The starting design is a 63-residue minibinder that lays two helices against a DUF5615 family PIN-like protein from Halovivax.

Target sequence: MTTPPLLLDEHVPRVLEHTFDSSGYETVRADERFEPGTDDEQLFAWCRANGHVLCSNDRDFVSMAEGHDHAGVLLYTDQAWVRTHPRDVLNTVDYVVAEFGSAGLDGQIVWLEAWRDAR

Starting binder: NSFFNLDLDNLTDDDLPRAVEQVIEEFKKQGIELSDDQPDKIFDIMYPIFKALKAYLDAKRAQ

Co-folded model of the target and the binder:
């Protein structure tokens, strides 16, 4: 199964970033790839054009994703969970990717805690 | 080999990021005050060092 590349917003902690990277996900940080002040529409357009799935804790991306075509959004709310159990977060993302399969995550908004709990 | 309570001989590459974060958490428990962005800045310094050290030790054990 092919893992999608991930765009991580600036609030995704380094421990989670490197847990994804060590497992073989290609990761790009938004704050390294884009200039400060880049609006969310430009970020979504880039993700769609480059097949990157956005990973974030910011609920504002739900509203933006519903208004735009996108390559998928992985959302979480529990910052302590992602810092203290990054392998569990990784396993949850692996599960999501496997369940959507070759169809991929285009247009999907995924709440990671809900999928963690359903595993 | 143990560095900052990290057991590099028994730690997988997949677990190294969390193990480094645990060292930073221990600094906080000992009363070191960190601003909200400092844990990740410290992580950026520590993780490459421990990753390189683990790689060296893994290669040495393979000889």
């Amino acid at each position: 199964m092919t893992t999608p590349p991930l765009l991580l917003d600036e609030h995704v902690p380094r421990v989670l970033e490197h847990t994804f990277d060590s497992s073989g996900y290609e990761t790009v940080r938004a704050d390294e790839r884009f200039e400060p002040g880049t609006d969310d529409e430009q970020l979504f357009a880039w993700c769609r054009a480059n097949g990157h799935v956005l990973c974030s804790n910011d609920r504002d991306f739900v509203s933006m994703a519903e208004g735009h075509d996108h390559a998928g959004v992985l959302l979480y709310t529990d910052q302590a969970w992602v810092r203290t159990h990054p392998r569990d977060v990784l396993n949850t993302v692996d599960y999501v990717v496997a369940e959507f399969g070759s169809a991929g995550l285009d247009g999907q908004i995924v709440w990671l805690e809900a999928w963690r709990d359903a595993r | 080999n143990s560095f900052f309570n990290l057991d590099l001989d028994n730690l997988t590459d997949d677990d190294l990021p969390r193990a480094v974060e645990q060292v930073i958490e221990e600094f906080k428990k000992q009363g070191i005050e960190l601003s909200d962005d400092q844990p990740d800045k410290i992580f950026d310094i520590m993780y490459p060092i421990f990753k390189a050290l683990k790689a060296y030790l893994d290669a040495k054990r393979a000889q």

On the binder's first helix, D14 hydrogen-bonds to target S22, P17 rests on target V15 and H18, and R18 lies against target T84 and P86. Binder D15 and E21 form salt bridges with target R87 and R83, respectively. From the second helix, D40 and D44 engage target R14, F43 covers target R14, V15 and H18, and Y47 leans on that histidine.

The structures here are models, and every effect on binding is a prediction drawn from them. Each candidate is compared with the baseline, the best design so far.

## Candidate 1

The T12N+E21S variant is predicted to bind the target better. Binder S21 keeps the contact with target V15 but gives up the salt bridge to target R83, while N12, in a loop, makes no steady contact. Binder Y47 gains a hydrogen bond to target S22 as D14 loses one. These exchanges do not clearly explain the gain. Both swaps enter the baseline.

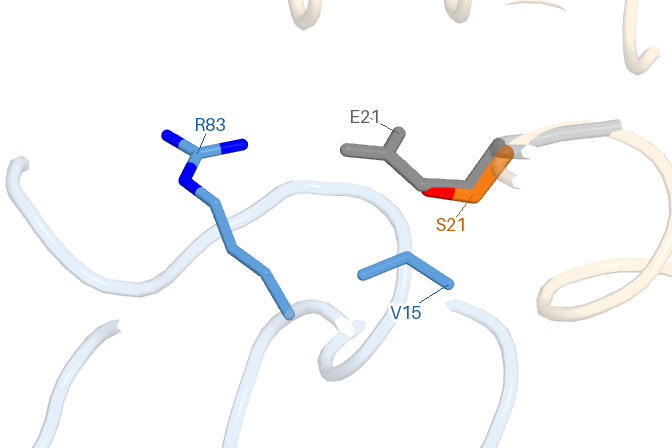
E21S is shown beside target V15 and R83, with the old side chain gray, the new one orange and target residues blue. Throughout, dashed lines are the polar contacts of just the one model drawn; a bond that most other predictions lack is treated as absent in the text.

## Candidate 2

Against the baseline, P17T+S21E+D36E loses heavily on predicted affinity. No reliable binding arrangement emerges. Binder P17 had fitted against target V15, H18 and T19, so replacing its rigid ring may unsettle the fit, though this candidate alone cannot separate the swaps.

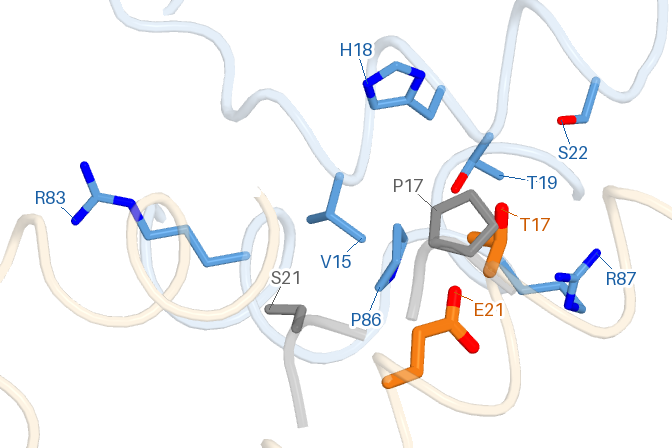
P17T and S21E are shown with target residues including V15, H18, T19 and R83.

## Candidate 3

S21E+D36E behaves in the model as a binder equivalent to the baseline, which stays. Binder E21 recovers its salt bridge to target R83, Y47 loses its hydrogen bond to target S22, and E36 makes no lasting contact. Only P17T separates this candidate from the previous one, so that swap appears responsible for the predicted collapse there.

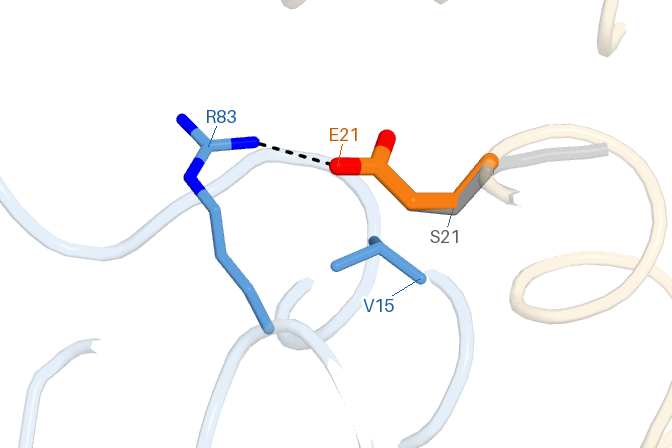
S21E is shown with target V15 and R83.

## Candidate 4

The interface after P17T+V20Y+D36E is predicted to be much less stable. The binder shifts: T17 hydrogen-bonds to target T19 and touches P86, replacing proline's packing, and Y20 reaches target V15. Binder D15, R18 and S21 lose their contacts with target R87, P86 and V15, respectively. The new contacts apparently fail to compensate.

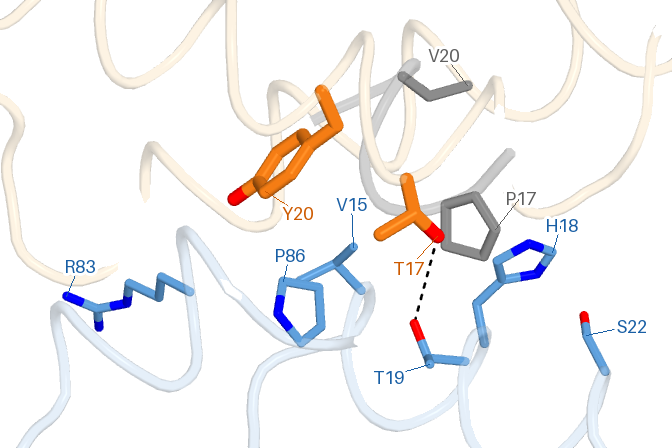
P17T and V20Y are shown with target residues including V15, T19 and P86.

## Candidate 5

The model suggests that D14W+D15G+F43N binds far less strongly than the baseline, and it offers no dependable placement. The swaps remove two acids that met target R87 and the aromatic ring covering target R14, V15 and H18. Lost charge pairing, lost nonpolar burial and glycine's weak preference for helices could all contribute.

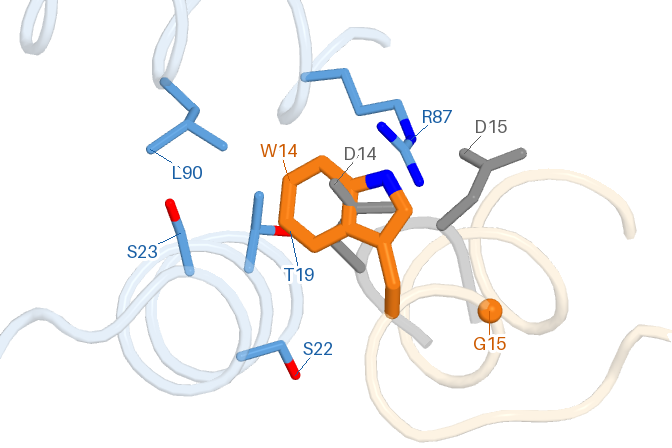
D14W and D15G are shown with target residues including S22 and R87.

## Candidate 6

R18W+K51Y is expected to weaken binding sharply. Binder R18 had rested on target P86, whereas the tryptophan finds no steady partner. Y51 adds packing and a hydrogen bond at target H18, but binder D40 loses its salt bridge to target R83. A gain on one side may not repay losses on the other.

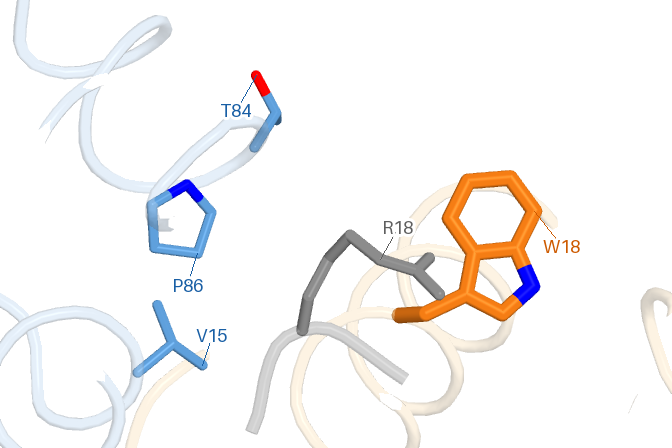
R18W is shown with target V15, T84 and P86.

## Candidate 7

The D13K+D15Q variant is predicted to bind much worse, and its position on the target is unresolved. Binder D13 had only grazed target S22, while D15 lay against target R87. Removing two negative charges and adding a positive one plausibly suits this arginine-rich surface poorly.

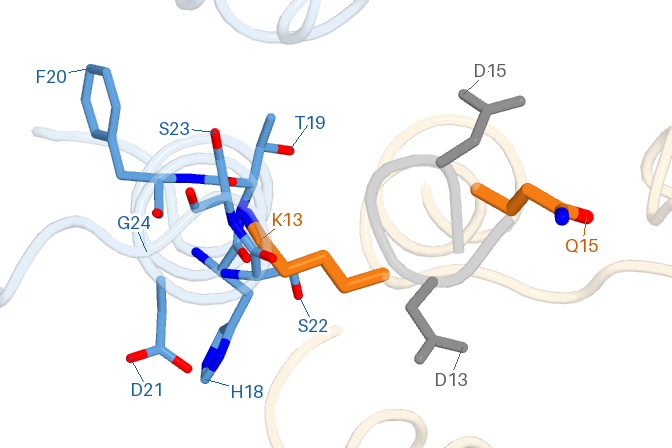
D13K and D15Q, laid onto the baseline's pose, are shown with the target stretch from H18 to G24.

## Candidate 8

D40V+K51F loses to the baseline on predicted affinity by a wide margin, with no convincing docked structure. Binder D40 had hydrogen-bonded to the backbone of target R14 and paired with target R83, and valine can do neither. Since binder K51 had no steady contact, the aspartate is the likelier loss, although it is not tested alone.

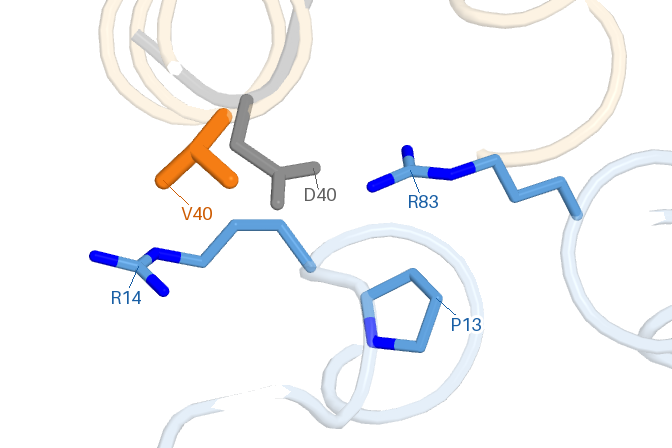
D40V, laid onto the baseline's pose, is shown with target P13, R14 and R83.

## Candidate 9

V20Y+S21E+D36E behaves in the model as a greatly improved binder. Where binder V20 made no steady contact, Y20 lies against target V15, R83 and P86 and hydrogen-bonds to the R83 backbone. The binder shifts, and position 21 leaves target V15: E21 now packs along target H85, P86 and R87, with both a salt bridge to R87 and a hydrogen bond to its backbone. Binder D13 and L16 pick up target H18, while E36 only brushes target R83.

Candidate 3 differs only in lacking V20Y, so tyrosine earns the credit in this background. Its broad ring and polar tip seem to support a pose that also makes fuller use of the glutamate. All three swaps enter the baseline.

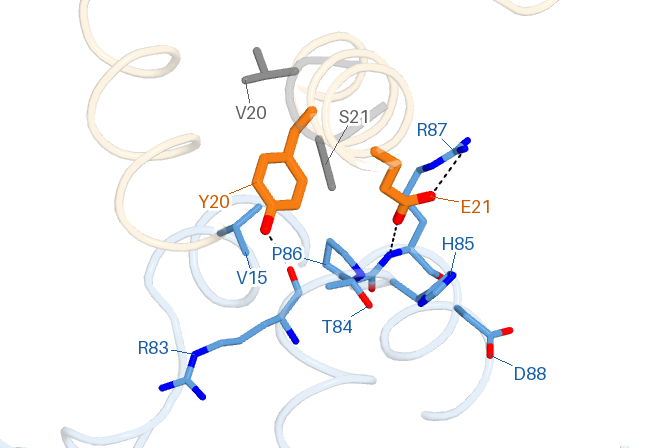
S21E and V20Y are shown with target V15 and R83 through D88, with the old binder laid onto the new pose.

## Candidate 10

The interface after P17M+F43L+Y47W is predicted to be far less stable, and the model settles on no trustworthy pose. Binder P17 had touched target H18, T19 and R87, and both F43 and Y47 lay against target H18. Reshaping all three side chains may spoil the fit around that histidine, even though the replacements remain hydrophobic.

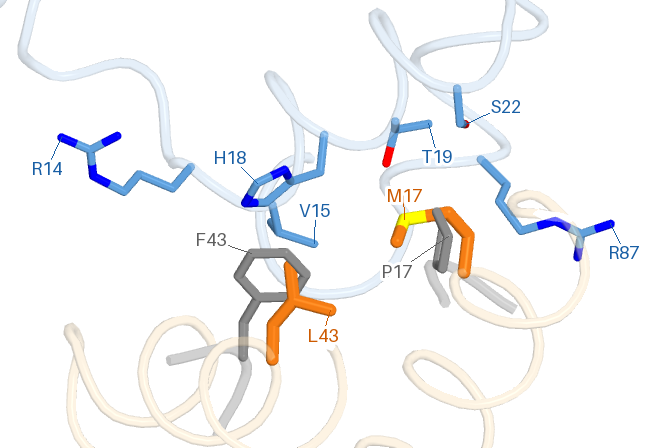
P17M and F43L are shown with target residues including R14, V15, H18 and T19.

## Candidate 11

D13F+E36Y+Y47H is predicted to bind much less strongly than the baseline. Binder Y36 gains packing and hydrogen bonds with target Q79 and R83. However, F13 loses the backbone hydrogen bond that D13 made to target H18, and H47 scarcely reaches the same histidine. The loosened hold there may outweigh the new loop contacts.

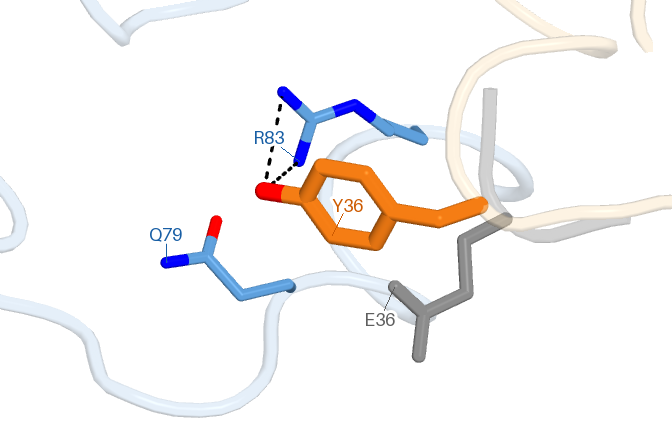
E36Y is shown with target Q79 and R83.

## Candidate 12

D14Y+E36W+D40W is expected to weaken binding greatly. All three rings find partners: Y14 meets target R87 and L90, W36 meets target R83, and W40 meets target P13 and R83. Yet three acids disappear, along with the salt bridge from binder D40 to target R83. Added bulk seems a poor substitute for complementary charge here.

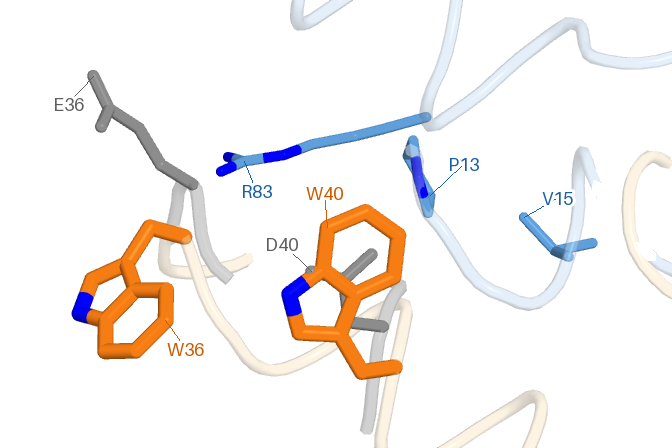
D40W and E36W are shown with target P13, V15 and R83.

## Candidate 13

The P17S+R18E+Y47T variant is predicted to bind the target worse. Binder S17 hydrogen-bonds to target T19 but lacks proline's contact with target H18, which the small T47 also fails to reach. E18 touches target R87 as the arginine did, and binder D40 switches from target R83 to R14. Reduced cover over the histidine is one possible cause.

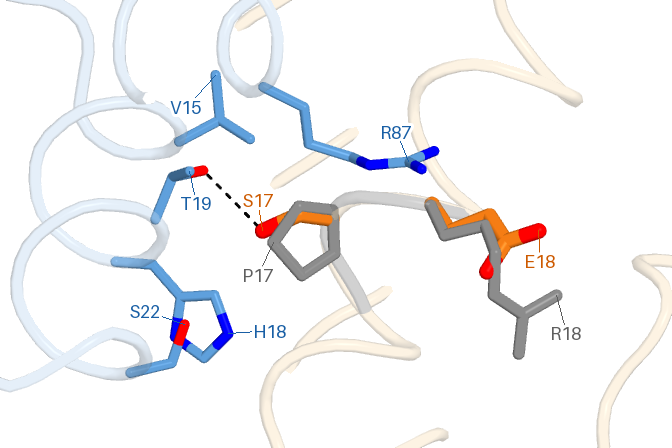
P17S and R18E are shown with target residues including H18, T19 and R87.

## Candidate 14

Against the baseline, R18Q+E21D loses on predicted affinity. Binder Q18 preserves the contact with target R87. D21 keeps the salt bridge to that arginine but loses the hydrogen bond to its backbone and the packing on target H85 and P86. Aspartate is one methylene shorter than glutamate, which suggests that reach matters as well as charge.

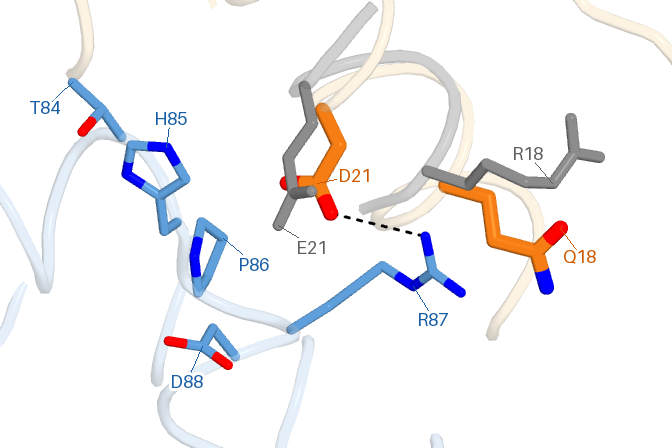
E21D and R18Q are shown with target T84 through D88.

## Candidate 15

E21L+F43V behaves in the model as a severely compromised binder, without a credible pose. Leucine cannot reproduce the polar bonds from binder E21 to target R87, and valine offers much less surface than binder F43 to target R14, V15 and H18. Either loss could matter.

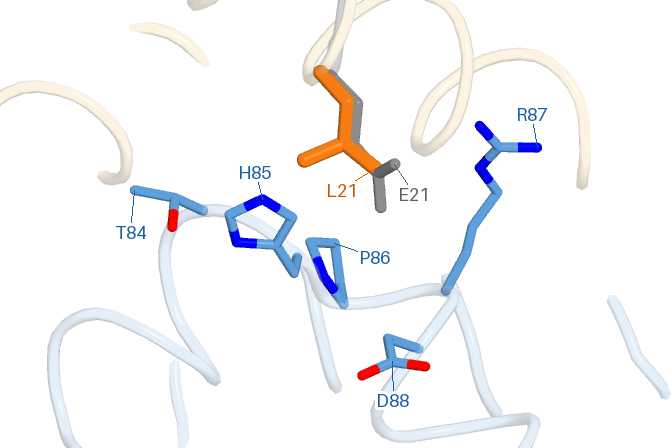
E21L, laid onto the baseline's pose, is shown with target T84 through D88.

## Candidate 16

The interface after E21D+I24S is predicted to be much less stable, with no well-defined placement. Binder position 21 is shortened again, and serine replaces the isoleucine that rested on target T84. The outcome is poorer than when E21D accompanied R18Q, hinting that nonpolar support from binder I24 matters.

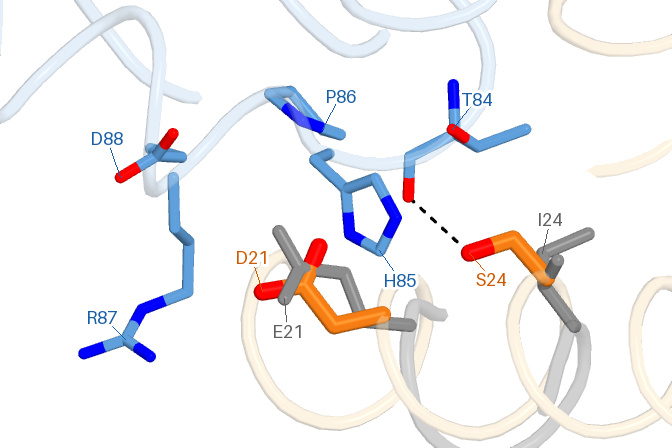
E21D and I24S are shown with target T84 through D88.

## Candidate 17

In the model, D14E+R18K+E36K seems to bind about as strongly as the baseline, which is retained. Binder K18 lies against target R87 as before, and E14 and K36 still only skim target S22 and R83, respectively. Two conservative swaps and a charge reversal at the margin appear easy to accommodate.

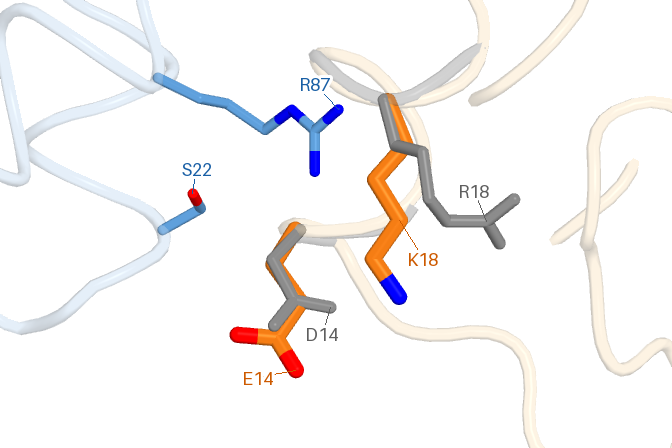
R18K and D14E are shown with target S22 and R87.

## Candidate 18

L6F+P17T is expected to improve binding. Binder T17 gives up proline's contact with target H18, keeps T19 and R87, and adds packing on target P86 and a hydrogen bond to T19. Binder D13 now packs against target H18 as Y47 leaves it. Position 6 has no steady contact before or after, though an indirect effect remains possible.

P17T also appeared in candidates 2 and 4, and the same hydrogen bond did not rescue candidates 4 and 13. Threonine's value therefore seems to depend on its surroundings, perhaps on the pose supported by Y20 and E21 together. Both swaps are kept.

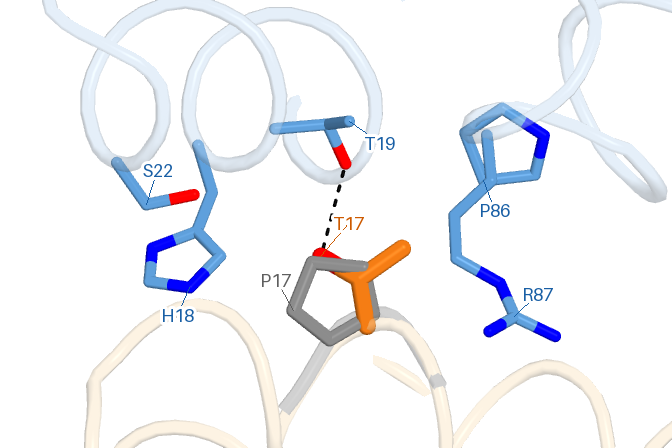
P17T is shown with target H18, T19, S22, P86 and R87.

## What the target favors

Candidate 18 is the best design overall, with a confidently modeled interface and much stronger predicted binding than the start. It carries L6F+T12N+P17T+V20Y+D36E, with position 21 back at its original glutamate.

Final binder: NSFFNFDLDNLNDDDLTRAYEQVIEEFKKQGIELSEDQPDKIFDIMYPIFKALKAYLDAKRAQ

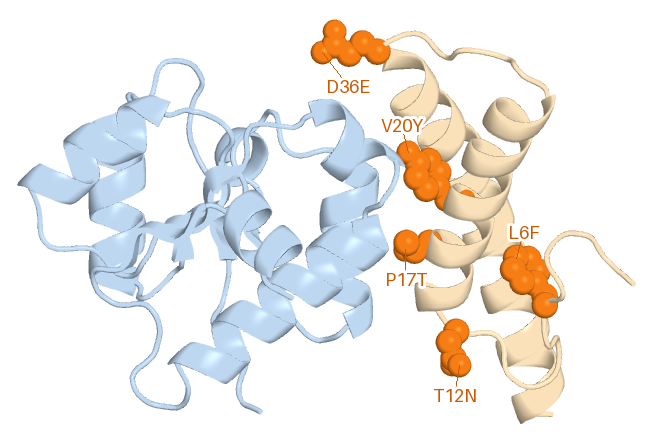
The whole final complex is shown with the target pale blue, the binder pale orange and side chains that differ from the start as orange spheres.

The predictions favor a first helix that spans target V15 to T19 and R83 to R87. The clearest gain comes from tyrosine at binder position 20, combining broad packing with a hydrogen bond to the target backbone. Beside it, the models prefer a full-length glutamate at 21 for target R87, a nonpolar isoleucine at 24 for target T84 and, in this setting, threonine at 17 for target T19. Binder D13 and L16 hold target H18, and arginine or lysine serves at binder position 18.

On the second helix, the predictions favor aspartate at 40, paired with target R83, and phenylalanine at 43, covering target R14, V15 and H18. Although these preferences mostly come from combined swaps, they argue against shortening or neutralizing the interface acids, shrinking the nonpolar side chains, or adding large rings at the expense of established contacts.